# Side-chain swaps in a minibinder for the pancreatic lipase PLAT domain

Target, the PLAT domain of human pancreatic triacylglycerol lipase: WRYKVSVTLSGKKVTGHILVSLFGNKGNSKQYEIFKGTLKPDSTHSNEFDSDVDVGDLQMVKFIWYNNVINPTLPRVGASKIIVETNVGKQFNFCSPETVREEVLLTLTPC

Starting binder, 77 residues: SRIERLIARAARRILRRRIRRGEVRIKRVNYENEGGDDIVTVYLFLRRPDVLDSRDRREIAEALYDIFLRIKARLAQ

Co-folded model of the target and the binder:
Amino acid sequence: WRYKVSVTLSGKKVTGHILVSLFGNKGNSKQYEIFKGTLKPDSTHSNEFDSDVDVGDLQMVKFIWYNNVINPTLPRVGASKIIVETNVGKQFNFCSPETVREEVLLTLTPC
Amino acid sequence: SRIERLIARAARRILRRRIRRGEVRIKRVNYENEGGDDIVTVYLFLRRPDVLDSRDRREIAEALYDIFLRIKARLAQ
């Protein structure tokens, strides 16, 4: 099953990578890396991937970020919006106002 | 900047054993203040990716945060 995921970032500017997992009525995906580089607030990053699992109709998504630097100011990063498009033309939108520290999962709900 | 140099010195002190072993080197420190938000980043060269895991990086970040606050307070005087 082919998915295109677009993530609009929030929070602080850091270097790192972001991953998303899909949660649907038929199953859940593993974490997929969407972007690695400079994570700028309000920027949008997209990636496409093939899932071994058909998740069905998406109910929520989870976002996480990592970096390989040291950030003494303990920044928080979030995803204000995540859009998931399937190869059959369905589009699912998810939102959250929250930000999280490195390695903390952020749950986004339908908007 | 002076904050960047002082943080780099502190980071070298915290990481001195790993630096002596050739496992880590401080590449640079960047300090920015965007809209009143301080952002400090310590860039590293690692001999291998597993020299410092995310837990190690978090612990070092917390130690450096206390030092950063003290440095910032002194330079504001």
């Amino acid at each position: 099953w082919r998915y295109k995921v677009s993530v609009t970032l929030s929070g602080k500017k850091v270097t790192g990578h972001i991953l998303v997992s899909l949660f649907g009525n038929k199953g859940n995906s593993k974490q997929y890396e969407i972007f690695k580089g400079t994570l700028k607030p309000d920027s949008t990053h997209s990636n496409e991937f093939d899932s071994d699992v058909d998740v069905g109709d998406l109910q929520m998504v989870k976002f996480i970020w990592y970096n390989n630097v040291i950030n003494p100011t303990l920044p928080r990063v979030g995803a204000s919006k995540i859009i998931v498009e399937t190869n059959v033309g369905k589009q699912f939108n998810f939102c959250s106002p929250e930000t999280v520290r490195e390695e903390v999962l952020l749950t986004l709900t339908p908007c | 900047s002076r904050i960047e140099r002082l943080i780099a010195r502190a980071a070298r002190r915290i990481l001195r054993r790993r630096i002596r072993r050739g496992e880590v080197r401080i590449k640079r420190v960047n300090y920015e203040n965007e809209g009143g938000d301080d952002i400090v980043t310590v860039y590293l060269f690692l001999r291998r990716p597993d020299v410092l895991d995310s837990r190690d990086r978090r612990e070092i970040a917390e130690a450096l945060y206390d030092i950063f606050l003290r440095i910032k307070a002194r330079l504001a005087q």

The site centers on the target loop from Asn67 to Leu74. The binder's second strand runs alongside it, with Val40 and Val42 making backbone hydrogen bonds, while the second helix covers target Ile70, Pro72, Thr73 and Leu74. Charged target residues, including Lys12, Arg101, Glu102 and Glu103, flank the loop.

All structures and binding effects here are predicted by computation, and none is an experimental finding. Each variant changes the binder and is compared with the baseline, the best design so far.

## Tyr65→His

Problem: Is predicted binding to the target worse or better with Tyr65→His?

Solution: Far better, and this becomes the baseline. On the binder's second helix, tyrosine rests against target Pro72 and Thr73. The smaller histidine instead hydrogen-bonds to the Pro72 backbone and touches target Leu74. Satisfying that backbone group plausibly explains the gain.

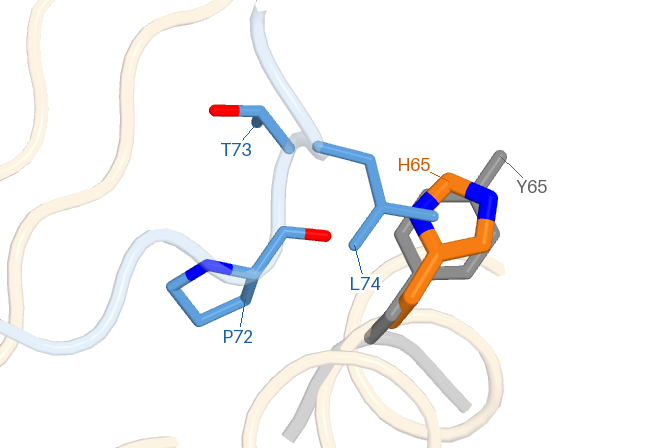
Tyr65→His, with the old side chain gray, the new one orange, and target Pro72, Thr73 and Leu74 blue. In every panel, a dashed line is a polar contact in that particular model; the discussion ignores those that don't recur across predictions.

## Lys27→Leu

Problem: Is Lys27→Leu likely to strengthen binding?

Solution: No, it is predicted to be neutral, so the baseline stands. Neither side chain at this first-strand position keeps in contact with the target.

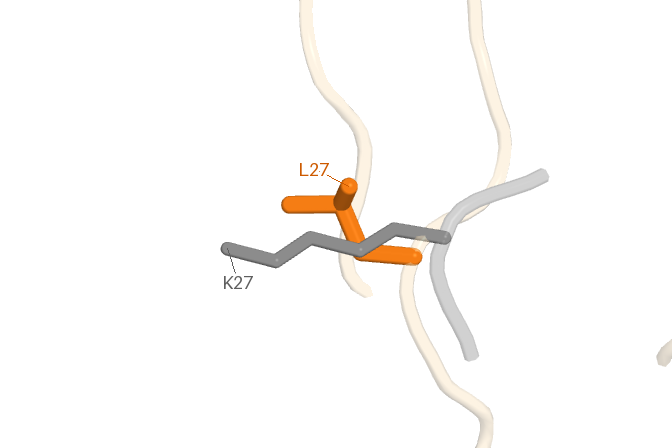
Lys27→Leu, with no target residue near enough to show.

## Leu44→Ile

Problem: True or false: Leu44→Ile would boost the binder's predicted affinity.

Solution: False; predicted affinity stays level, and the baseline is unchanged. Both isomers reach target Ile70 from the second strand, so the hydrophobic contact survives the change in branching.

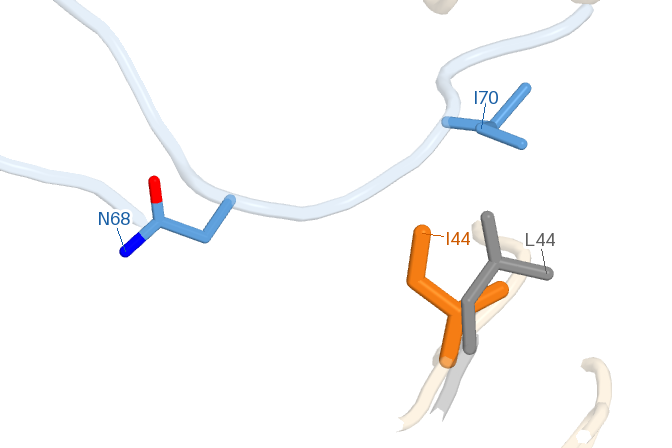
Leu44→Ile beside target Asn68 and Ile70.

## Val42→Arg

Problem: Does the Val42→Arg variant gain or lose computed affinity?

Solution: It loses heavily and is dropped. Binder Val42 pairs its backbone with target Ile70 and nestles against Ile70 and Pro72. With arginine, the binder cannot be placed reliably. A long, charged side chain probably fits poorly in this nonpolar spot.

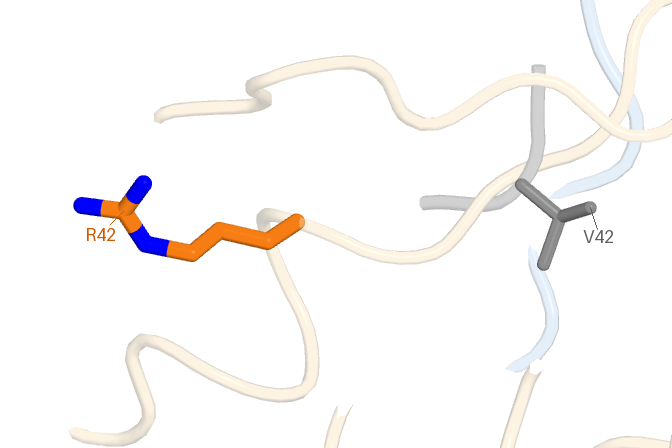
Val42→Arg, with the old binder overlaid on the new pose and no target residue close enough to draw.

## Arg57→Met

Problem: Would Arg57→Met be a gain or a loss for modelled binding?

Solution: Neither one, so arginine stays. From the second helix, it touches target Ile70 and forms salt bridges with target Glu102 and Glu103. Methionine gives up the bridges but lies against target Val69 and Ile70, and this nonpolar contact may compensate.

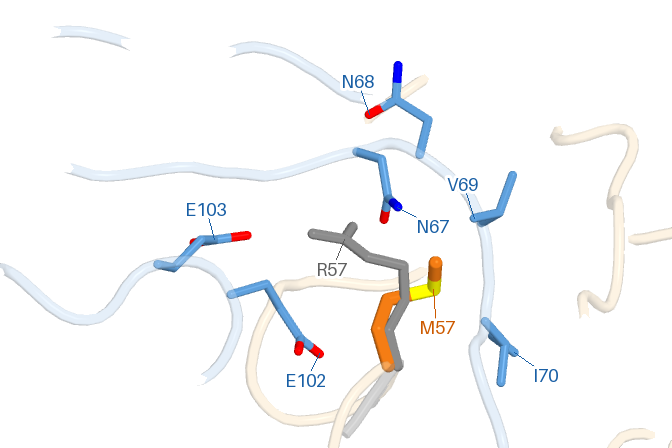
Arg57→Met among target Asn67, Asn68, Val69, Ile70, Glu102 and Glu103.

## Arg57→Tyr and His65→Val

Problem: Might the variant with Arg57→Tyr and His65→Val be expected to bind more poorly?

Solution: Yes, much poorer binding is expected, and neither swap is kept. No trustworthy bound arrangement emerges. Tyrosine lacks arginine's charge, and valine's side chain cannot hydrogen-bond to target Pro72, but the loss cannot be assigned to either swap alone.

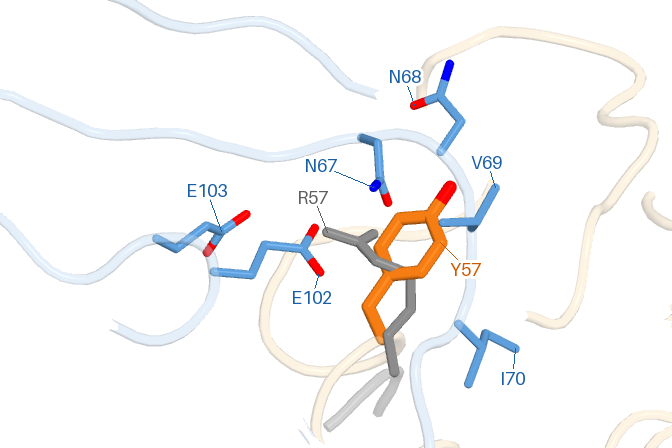
Arg57→Tyr among target Asn67, Asn68, Val69, Ile70, Glu102 and Glu103.

## Leu44→Phe

Problem: Is computed binding worse or better with Leu44→Phe?

Solution: Neither; it is about the same, and the baseline holds. The larger ring keeps leucine's contact with target Ile70 and also reaches target Val69. The position seems to tolerate different hydrophobic shapes without rewarding bulk.

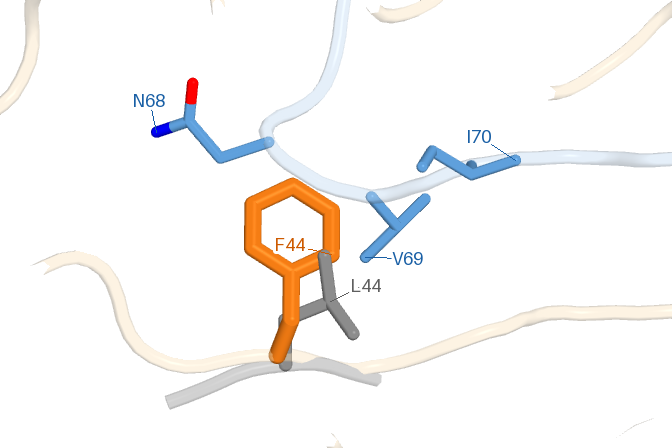
Leu44→Phe beside target Asn68, Val69 and Ile70.

## Ile39→Leu

Problem: Is Ile39→Leu likely to strengthen binding?

Solution: Yes, stronger binding is predicted, and Leu39 joins the baseline. On the second strand, isoleucine leans on target Lys13, whereas leucine only grazes target Lys13, Val14, Asn71 and Thr73. Binder Arg57 also loses its salt bridge to target Glu102. These contacts do not explain the gain.

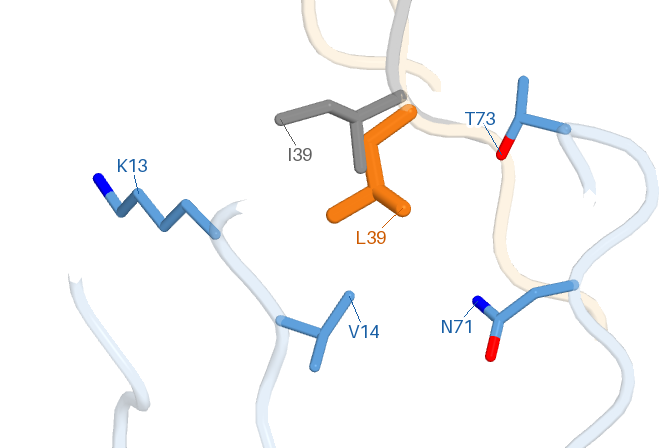
Ile39→Leu near target Lys13, Val14, Asn71 and Thr73.

## His65→Leu

Problem: True or false: His65→Leu would boost the binder's modelled affinity.

Solution: False; modelled affinity falls sharply, so histidine stays. Leucine touches target Pro72 but offers no hydrogen bond to its backbone and no longer meets target Leu74. Salt bridges to target Arg101 and Glu103 disappear elsewhere. Hydrophobic contact alone appears to be a poor substitute here.

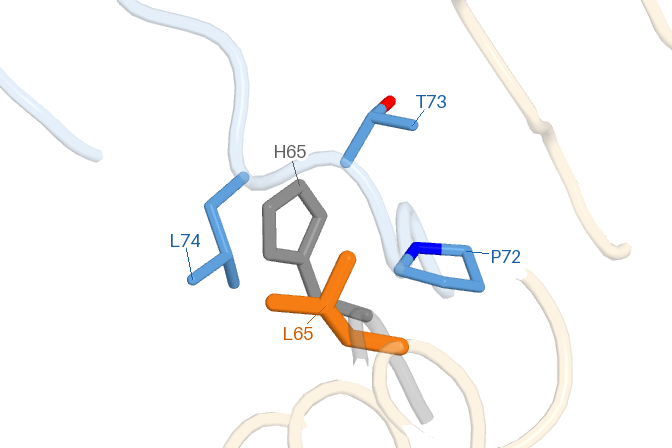
His65→Leu beside target Pro72, Thr73 and Leu74.

## Leu44→Ile and Arg57→Lys

Problem: Tell me whether the variant with Leu44→Ile and Arg57→Lys gains or loses predicted affinity.

Solution: It gains, and both swaps enter the baseline. Binder Ile44 settles against target Ile70, which leucine now only brushes. Binder Lys57 trades arginine's contacts with target Ile70 and Glu103 for a salt bridge to target Glu102 and hydrogen bonds to the backbone of target Asn67 and Val69. An amino group suits this cluster of oxygens. Leu44→Ile alone is neutral on an earlier baseline, which hints at a role for lysine, but the gain may need both.

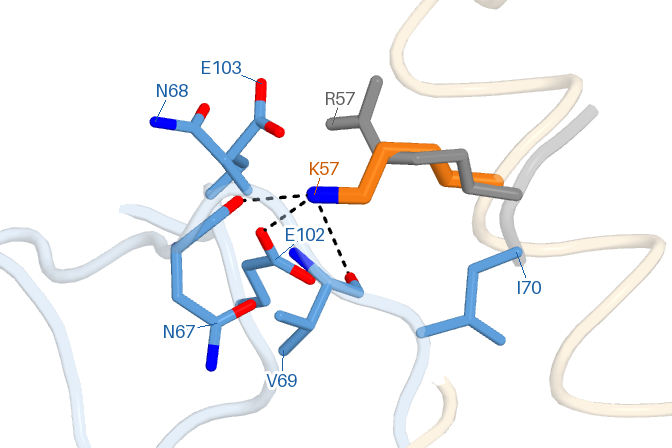
Arg57→Lys among target Asn67, Asn68, Val69, Ile70, Glu102 and Glu103.

## His65→Tyr

Problem: Would His65→Tyr be a gain or a loss for computed binding?

Solution: A large loss, so the baseline keeps histidine. Tyrosine returns to target Pro72 and Thr73, giving up the backbone hydrogen bond and the contact with target Leu74. This mirrors the first variant and supports the same explanation.

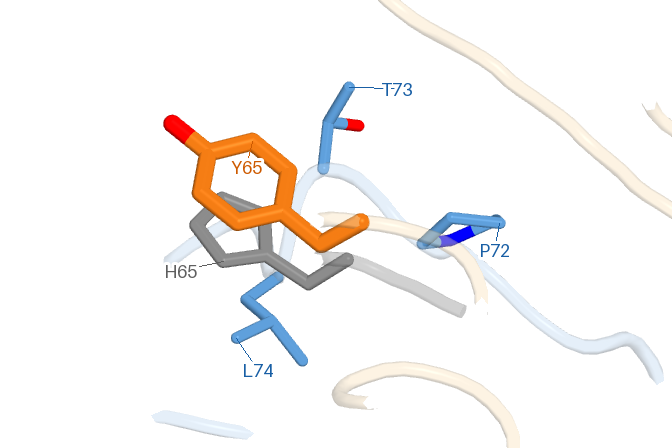
His65→Tyr beside target Pro72, Thr73 and Leu74.

## Ile7→Met

Problem: Might the Ile7→Met variant be expected to bind more poorly?

Solution: No; it is expected to bind slightly better and becomes the baseline. Isoleucine on the first helix has no lasting target contact. The longer, flexible methionine reaches target Pro72, probably adding a little nonpolar cover to its ring.

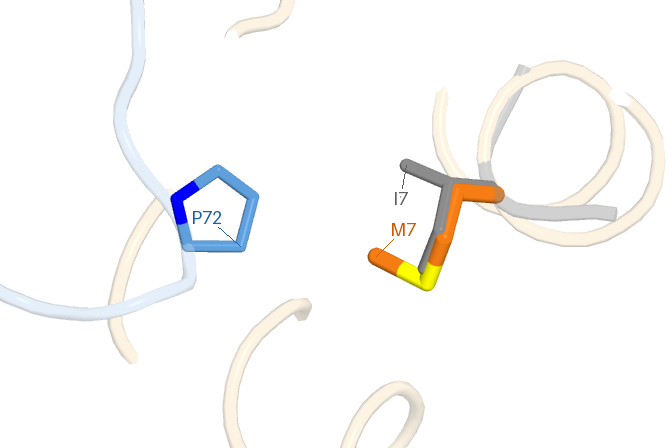
Ile7→Met beside target Pro72.

## Tyr43→Phe

Problem: Is predicted binding worse or better with Tyr43→Phe?

Solution: Neither, and tyrosine stays. Both rings lie against target Val69 from the second strand, suggesting that the hydroxyl contributes little.

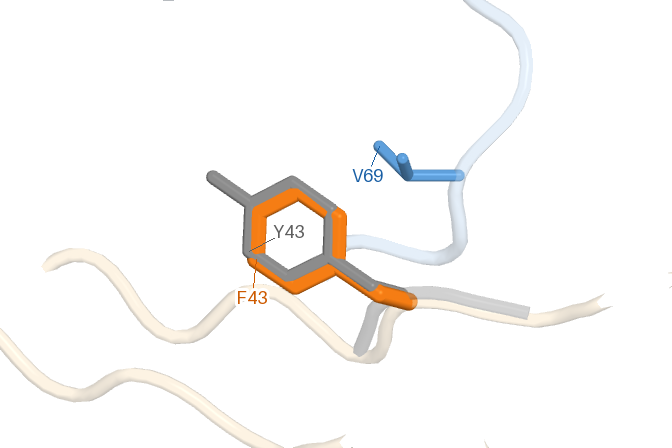
Tyr43→Phe beside target Val69.

## Val24→Ile and Tyr43→Phe

Problem: Are Val24→Ile and Tyr43→Phe together likely to strengthen binding?

Solution: No, the pair is predicted to be neutral and is set aside. Binder position 24, on the first strand, makes no consistent target contact with either side chain, and phenylalanine again preserves the contact with target Val69.

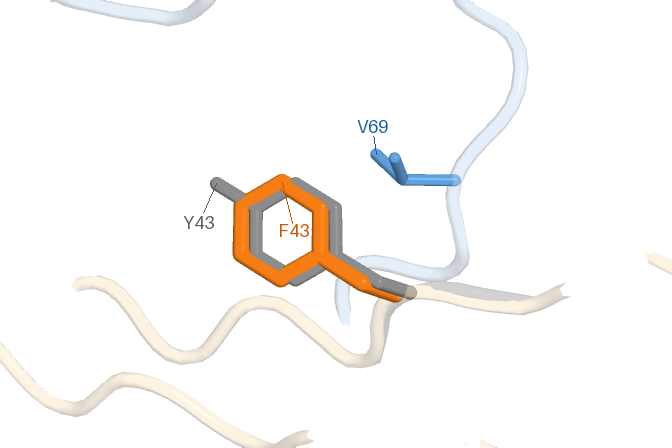
Tyr43→Phe in the paired variant, beside target Val69.

## Asp38→Ser

Problem: True or false: Asp38→Ser would boost the binder's computed affinity.

Solution: False; computed affinity stays level, and aspartate remains. Either residue at this second-strand position only skims target Thr73, so the charge seems unimportant.

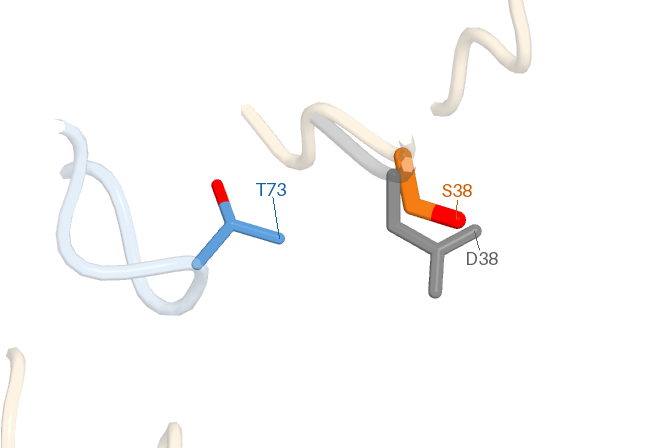
Asp38→Ser near target Thr73.

## Ala63→Glu

Problem: Does the Ala63→Glu variant gain or lose modelled affinity?

Solution: Neither, and the baseline stands. Although this position lies on the second helix, neither alanine nor glutamate engages the target steadily.

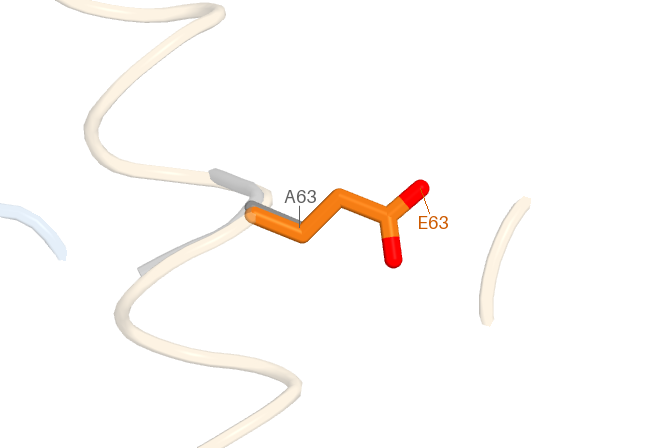
Ala63→Glu, with no target residue near enough to show.

## The resulting design

The best design carries Ile7→Met, Ile39→Leu, Leu44→Ile, Arg57→Lys and Tyr65→His. It is predicted to bind far better than the start, with a confidently modelled interface.

Final binder: SRIERLMARAARRILRRRIRRGEVRIKRVNYENEGGDDLVTVYIFLRRPDVLDSRDKREIAEALHDIFLRIKARLAQ

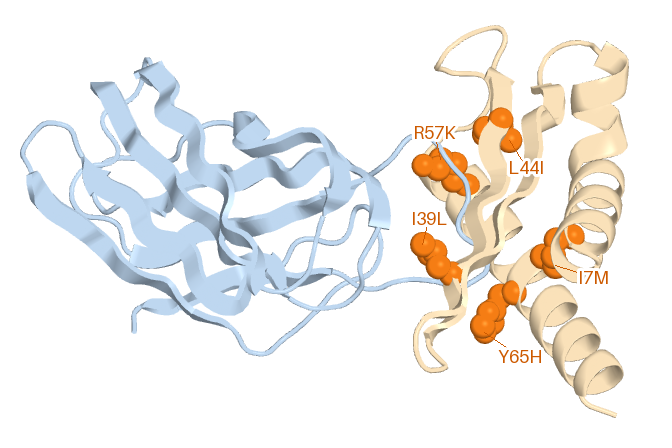
The final complex, with the target pale blue, the binder pale orange and the changed side chains as orange spheres.

## What this target wants from a binder

The predictions favor a binder that hydrogen-bonds to the backbone of the target's Asn67–Leu74 loop while covering its nonpolar side chains. Binder Val40, Thr41 and Val42 line the loop. Binder Ile44 and Ile60 cover target Ile70, binder Leu64 and Met7 cover target Pro72, and binder Phe68 meets target Thr73. At the edges, binder Asp37 and Glu62 pair with target Lys12 and Arg101, respectively.

The clearest predicted preference is histidine at binder position 65, apparently for its hydrogen bond to target Pro72. Elsewhere on the binder, lysine at 57 is favored together with isoleucine at 44, leucine at 39 helps for unclear reasons, and methionine at 7 adds a little. Tyrosine and phenylalanine serve about equally at 43.

The predictions argue against arginine at 42, tyrosine or leucine at 65, and tyrosine at 57 combined with valine at 65. The swaps tried at binder positions 24, 27, 38 and 63 offer no predicted benefit.